The target was the polymerase beta nucleotidyltransferase domain-containing protein from Chitinophagaceae.

Target sequence: MINPIISSHLEEIKDTCNKHHVKYLFLIGSAARNTMHSESDVDLLYSFKEKEIPGDQYADNFFDLKNSLENILKIKVDLVAQDYLRNPYFIKAINKDKTLVYEG

Starting minibinder sequence: SEDERRFRELRRRVLELLKGDPELARQYDRIADRYARTGDIDAAIAELKRLRPKSARYAGAVLLMIKFLERRQ

The two are predicted to dock like this:
């Protein structure tokens, strides 16, 4: 059902999402479509529970989550902010293929 | 100061995220440099918000600096 790169590590992914105040995490892009090649990054769509992130630590939380996910998955991760999607055709494509990984 | 150290580190990390769009990276870094020289936080936030990233990924990267600066207004 979900790409094995995610399902093989799901417990670790959910633990780090909880630790890093993730509201939603979706798998998108080639991994979600099962069209990855050997040089593909893993693209993840995220939002944070911003009220839980102290002060000006939004960026720190972003990079800590990114590093944690890369360590878990052993592959480069691109995190995409859900709230800043602008292009209606890109939004439509993402919504068609996105797969829920974590909901906090 | 601690704030200056955190700004310099964030400036560098965001620039790395933008490397796939060299024109945007240059625009971003010019704004960050001007802020470092002038301390004009309101101008920096406004200039960053006027950038036109070509993808949500790059918009999200610029957002990291915007949120950092907004907490210091």
């Amino acid at each position: 059902m979900i790409n094995p790169i995610i399902s093989s590590h799901l417990e670790e992914i959910k633990d780090t999402c909880n630790k890093h105040h993730v509201k939603y995490l979706f798998l998108i892009g080639s991994a979600a479509r099962n069209t990855m090649h050997s040089e593909s990054d893993v693209d993840l769509l995220y939002s944070f529970k911003e009220k839980e992130i102290p002060g000006d630590q939004y960026a720190d939380n972003f990079f800590d989550l990114k590093n944690s996910l890369e360590n878990i998955l052993k592959i480069k991760v691109d995190l995409v902010a859900q709230d800043y999607l602008r292009n209606p055709y890109f939004i439509k494509a993402i919504n068609k293929d996105k797969t829920l990984v974590y909901e906090g | 100061s601690e704030d200056e150290r955190r700004f310099r580190e964030l400036r560098r990390r965001v620039l790395e995220l933008l490397k796939g769009d060299p024109e945007l990276a240059r625009q971003y870094d010019r704004i960050a440099d001007r802020y470092a020289r002038t301390g004009d936080i309101d101008a920096a936030i406004a200039e960053l918000k006027r950038l036109r990233p070509k993808s949500a990924r790059y918009a999200g990267a610029v957002l990291l600096m915007i949120k950092f600066l907004e907490r210091r207004q």

All structures and binding effects described here were computed, and would need to be confirmed by experiment.

Step 1 made the mutation A56D in helix 4 of the binder, and the modelled interface improved. The alanine had rested against target L85 alone. The aspartate lay along target loop residues L85, R86 and N87 and formed hydrogen bonds to the backbone of the latter two. A short carboxylate is well suited to accepting hydrogen bonds from the exposed amides of a loop, which probably outweighed the contacts lost by binder R57, R71 and R72. This variant became the baseline, the best design so far and the one on which further mutations were made.

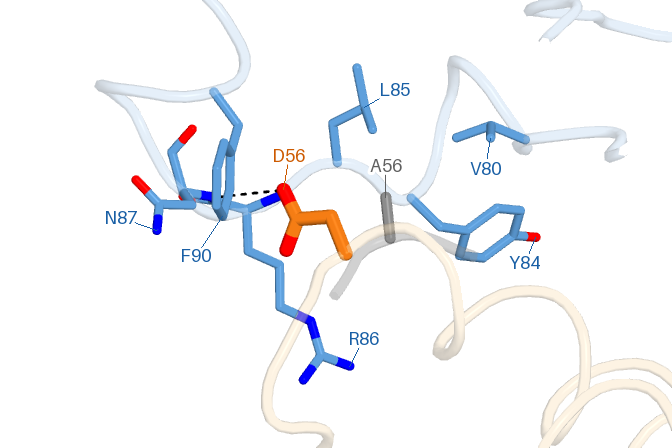
Binder A56D beside target L85, R86 and N87, with the old side chain in gray, the new one in orange and target residues in blue. Dashes in these pictures mark polar contacts in a single prediction; the description keeps to bonds found in a majority of the models.

Step 2 combined L10I in helix 1 with K67N in helix 4. The modelled interface deteriorated. Binder I10 touched target A59 as the leucine had, and binder N67 stayed against target Y58, but the lysine's salt bridge to target E50 was gone. The lost charge pair was the likelier cause, although this step could not separate the two mutations. Neither was kept.

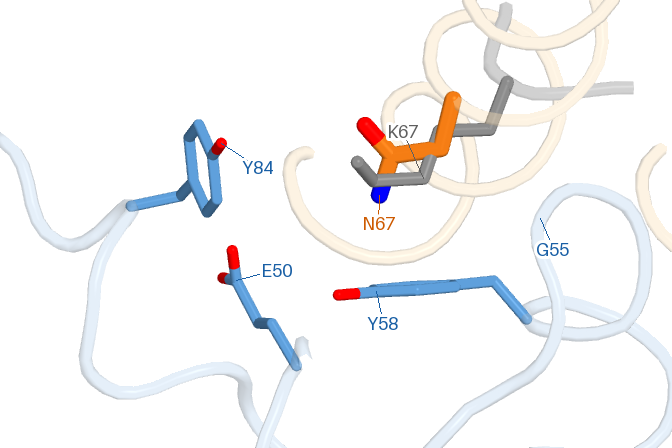
Binder K67N with target E50, G55, Y58 and Y84.

In step 3, K67I was tried alone, and the modelled interface deteriorated. The isoleucine also preserved the contact with target Y58 while giving up the salt bridge to target E50. Binder R71 gained contacts with target G55 and Y58, but binder D3 came close to the like-charged target D56. With both a polar and a hydrophobic replacement falling short, position 67 appeared to need its positive charge, and the lysine stayed.

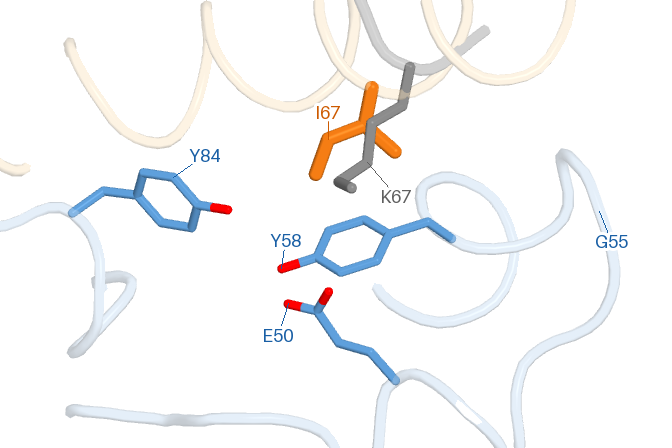
Binder K67I near target E50 and Y58.

Step 4, Y28F in helix 2, left the modelled interface essentially unchanged. Neither ring made lasting contact with the target, so the tyrosine's hydroxyl had no evident part in the interface. The baseline retained Y28.

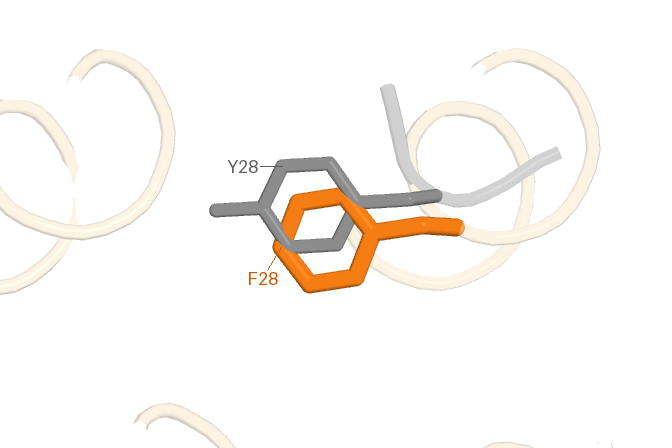
Binder Y28F, with no target residue near enough to be drawn.

With L64E in step 5, the modelled interface deteriorated sharply. From helix 4, the leucine had nestled among target Y58, A59, F62 and F63, a largely aromatic patch on a helix. The glutamate variant could not be placed reliably on the target, so it offered no contacts to compare. Burying a carboxylate in that patch would cost it its water without supplying a partner charge, a plausible reason for the result. The mutation was dropped.

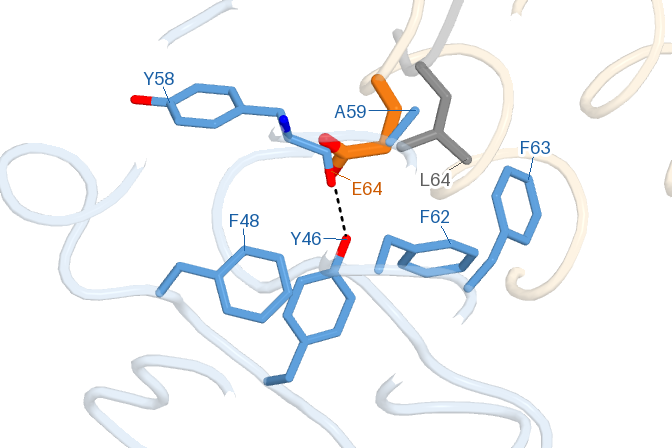
Binder L64E and target Y58, A59, F62 and F63.

Step 6 introduced F7A in helix 1, and the modelled interface deteriorated. The contacts did not explain this, since neither residue steadily touched the target. The large ring may have supported the binder's own fold, helping to position the helix that carries R6, L10, R13 and L17. F7 was retained.

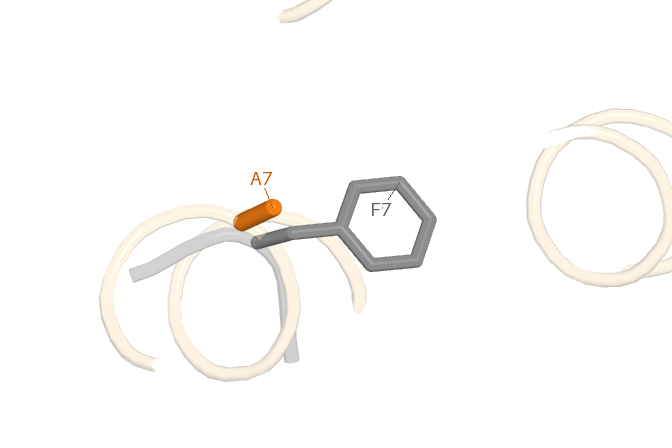
Binder F7A, with no target residue within drawing range.

L64W followed in step 7 and made the modelled interface deteriorate severely. The tryptophan still met target A59, F62 and F63 but no longer Y58, and binder L10 lost its contact with target A59. New salt bridges, from binder R13 to target D60 and from binder R72 to target D56, did not make up the difference. The indole was probably too bulky to sit in the patch without disturbing the packing around it, so the baseline kept leucine.

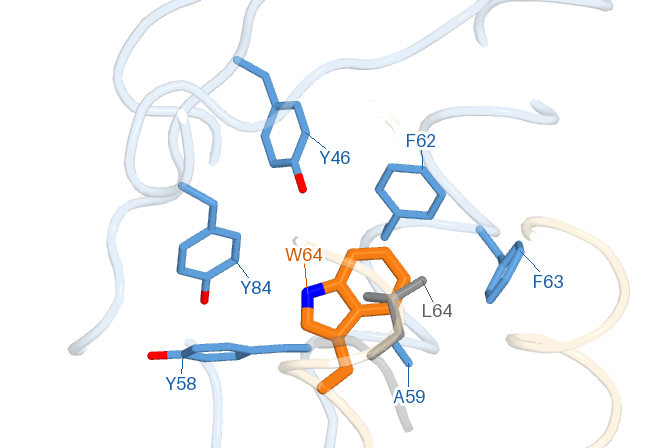
Binder L64W among target Y58, A59, F62 and F63.

Step 8 tested R13Y in helix 1, and the modelled interface deteriorated greatly. The arginine had lain against target F63, whereas the tyrosine variant gave no trustworthy bound arrangement. Arginine can rest its flexible chain on an aromatic ring while leaving its charge in water, and a rigid tyrosine may have been unable to fit the same space. That explanation remained tentative, and the mutation was discarded.

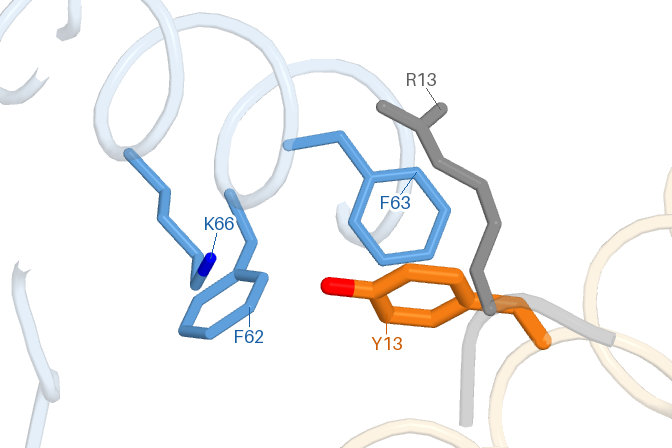
Binder R13Y with target F62, F63 and K66.

Step 9 paired R13Y with R71H in helix 4. Relative to the baseline, the modelled interface deteriorated. The binder shifted, with its Y13 touching target F62, F63 and K66 and hydrogen bonding to the backbone of target L79. Binder H71 exchanged the arginine's contact with target D56 for contacts with target E50 and Y58, including a hydrogen bond to E50. Binder L10 moved from target A59 to F63, binder L17 left target F63, and binder D56 left target L85. The setback was smaller than with R13Y alone, suggesting that the histidine helped to steady an alternative placement. Neither mutation was carried forward.

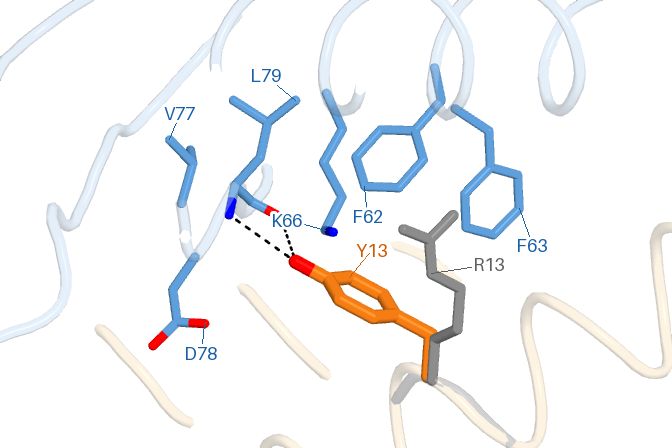
Binder R13Y near target F62, F63, K66 and L79, with the old binder superimposed on the new pose.

In step 10, the binder mutation D56T caused the modelled interface to deteriorate. The threonine touched target V80 and F90 instead of the loop from L85 to N87, and the hydrogen bonds to that loop's backbone disappeared. Binder R57 also lost its salt bridge to target D43, although binder R71 gained one to target E50. A small polar side chain was apparently no substitute for the carboxylate, and binder D56 remained.

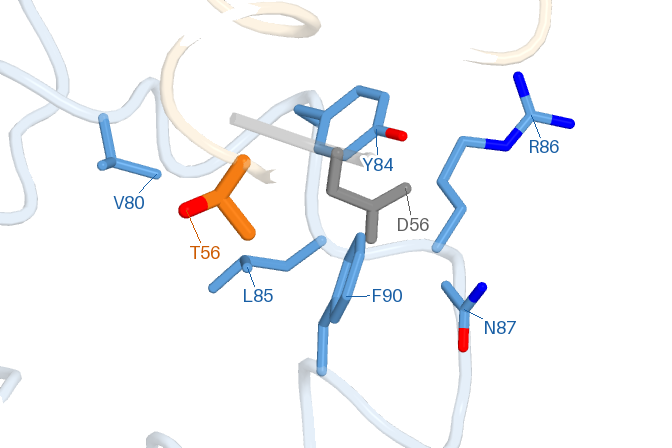
Binder D56T beside target V80, L85, R86, N87 and F90.

Step 11 brought together R13Y and D56M, and the modelled interface deteriorated steeply. The binder again moved, with its Y13 making the same contacts as in step 9. The methionine reached target I94 and made none of the aspartate's hydrogen bonds to the loop. Binder L10 and L64 both came away from target A59, and binder L17 from target F63, despite new contacts elsewhere along helix 4. Both mutations may have contributed, though R13Y had already been very damaging alone. The pair was set aside.

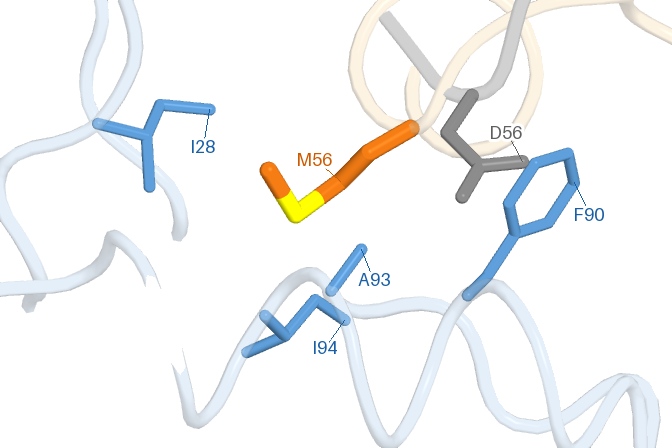
Binder D56M near target I28, F90, A93 and I94, with the old binder overlaid on the new pose.

When L64R was made in step 12, the modelled interface deteriorated drastically. As with glutamate, no dependable pose emerged to replace the one in which the leucine met target Y58, A59, F62 and F63. Charges of both signs had now fared badly, consistent with a patch that calls for a nonpolar partner. The baseline was left as it was.

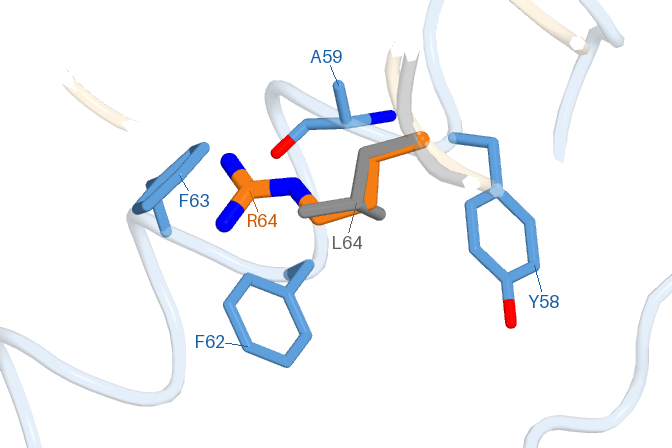
Binder L64R with target Y58, A59, F62 and F63, the variant superimposed on the earlier design's pose.

Step 13 made L63Q in helix 4, and the modelled interface improved greatly. Both the leucine and the glutamine lay against target Y84, so the contacts did not account for the size of the change. One possibility was that this spot, beside a loop tyrosine, was partly exposed to water and suited a side chain that could touch the ring while ending in a polar amide. L63Q joined A56D in the baseline.

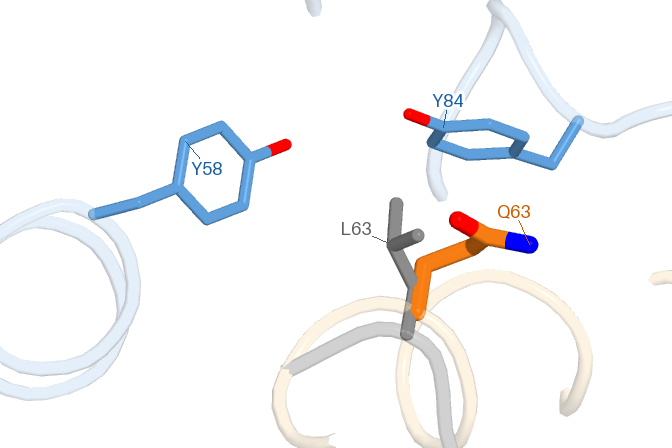
Binder L63Q next to target Y58 and Y84.

Step 14 combined R52E in helix 3 with D56M, and the modelled interface deteriorated strongly. Replacing binder R52 removed a positive charge from the vicinity of target R86, but the glutamate found no lasting partner. In a shifted pose, the methionine settled among target I28, V80, F90 and I94, and the hydrogen bonds to the backbone of target R86 and N87 were lost. Binder R57 switched its salt bridge from target D43 to D41. The effect of R52E could not be isolated, but the result fitted the view that hydrophobic contacts at binder position 56 could not replace the aspartate's hold on the loop. Both mutations were dropped.

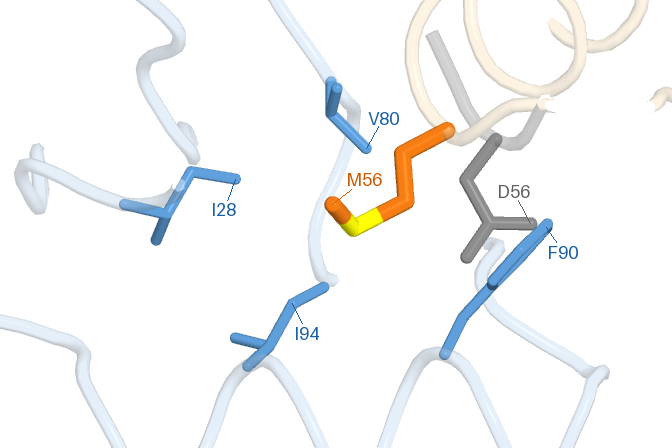
Binder D56M among target I28, V80, F90 and I94, with the old binder laid over the new pose.

Under L64F in step 15, the modelled interface deteriorated. The phenylalanine retained target Y58, A59 and F62 but lost F63. Binder L10 and L17 parted from target A59 and K66, respectively, and binder K67 lost a hydrogen bond to target Y84. As with tryptophan, a larger side chain seemed to loosen the packing of neighboring helix 1, though the penalty was milder with the smaller ring. Leucine stayed in place.

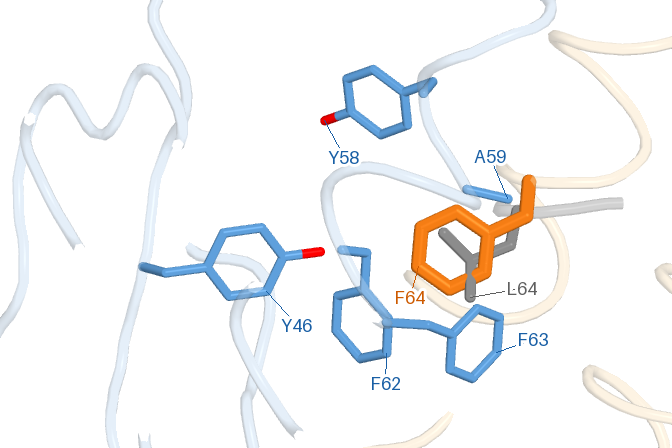
Binder L64F with target Y46, Y58, A59, F62 and F63.

Step 16 introduced P53G in helix 3 together with R71S, and the modelled interface improved. The proline had made no persistent target contact, whereas the glycine's backbone hydrogen bonded to target R86. The serine touched target G55 and D56, as the arginine had. Binder R52 now rested on target Y84, and binder Q63 gained a hydrogen bond to that tyrosine as binder K67 lost one. Salt bridges from binder R6 to target D60 and from binder R57 to target D78 also disappeared. A more flexible backbone may have let the binder fit the target loop more closely, but neither mutation was tested alone. Both entered the baseline.

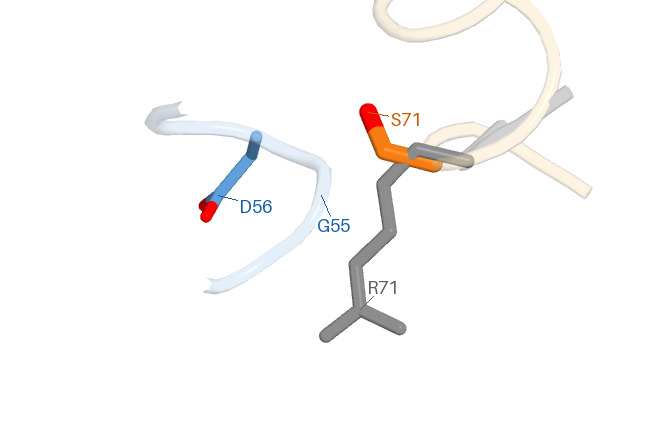
Binder R71S beside target G55 and D56.

In step 17, L64I was combined with the reversion S71R, and the modelled interface held about level. The isoleucine reproduced the leucine's contacts with target Y58, A59, F62 and F63, and the arginine reproduced the serine's with target G55 and D56. Binder R6 lost its hydrogen bond to the backbone of target D56. Unless opposing effects cancelled, position 64 accepted another aliphatic residue of the same size, and the choice between serine and arginine at 71 mattered little. The baseline kept L64 and S71.

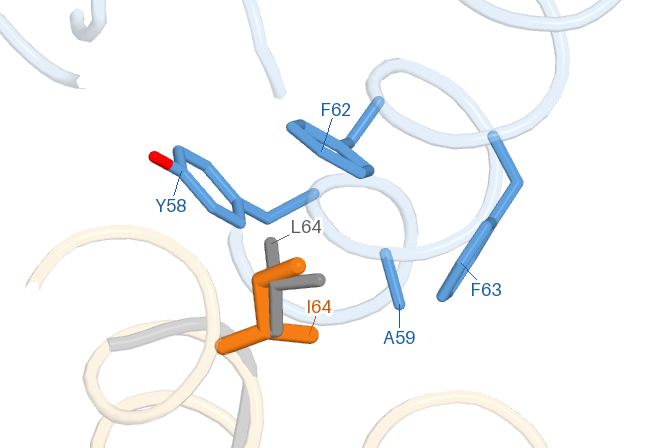
Binder L64I among target Y58, A59, F62 and F63.

Step 18 tried K67R, with no appreciable change in the modelled interface. The arginine preserved both the salt bridge to target E50 and the contact with target Y58. Set against the neutral replacements in steps 2 and 3, this suggested that the positive charge counted for more than the group that carried it. K67 was retained.

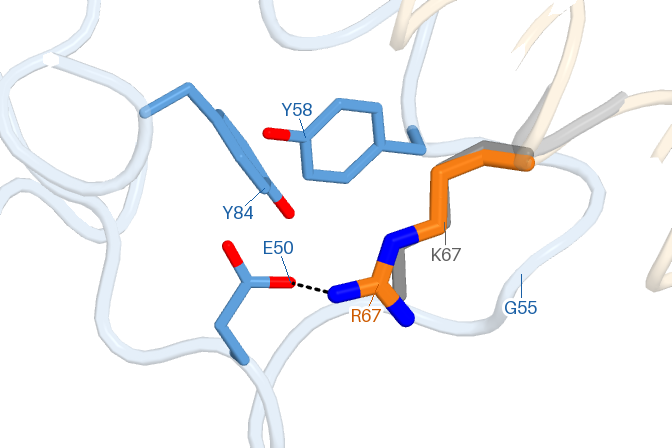
Binder K67R with target E50, G55, Y58 and Y84.

The best design overall was the baseline from step 16, carrying P53G, A56D, L63Q and R71S. Its modelled interface was greatly improved over that of the starting design and was predicted with confidence.

Final sequence: SEDERRFRELRRRVLELLKGDPELARQYDRIADRYARTGDIDAAIAELKRLRGKSDRYAGAVQLMIKFLESRQ

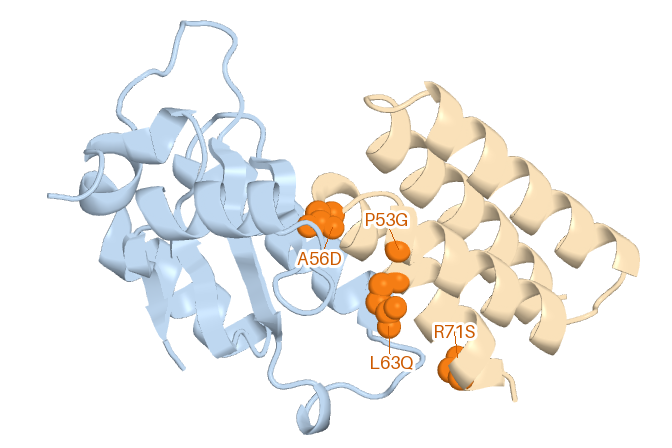
The whole final complex, with the target in pale blue, the binder in pale orange and the side chains that differ from the start as orange spheres.

Taken together, the predictions favored a binder that covered the target's patch of Y58, A59, F62 and F63 with a medium-sized aliphatic side chain at position 64. Leucine served, and isoleucine appeared to be tolerated. Aromatic rings fared worse, tryptophan especially, and a charge of either sign was very costly. Binder L10, R13 and L17 completed this contact from helix 1, where tyrosine at 13 was disfavored in every combination tried. Binder F7 was worth preserving even though it had no steady contact with the target.

Around that patch, the predictions favored specific polar partners. At binder position 56 they preferred aspartate, hydrogen bonded to the backbone of target R86 and N87, over alanine, threonine or the variants containing methionine. They strongly preferred glutamine to leucine at binder position 63, beside target Y84, and favored lysine or arginine over a neutral residue at 67, opposite target E50. Glycine at binder position 53, whose backbone reached target R86, was favored in combination with serine at 71. The changes to avoid were those that crowded or charged the hydrophobic patch, broke the pairing with target E50, or gave up the hydrogen bonds to the target loop, even when new contacts formed elsewhere.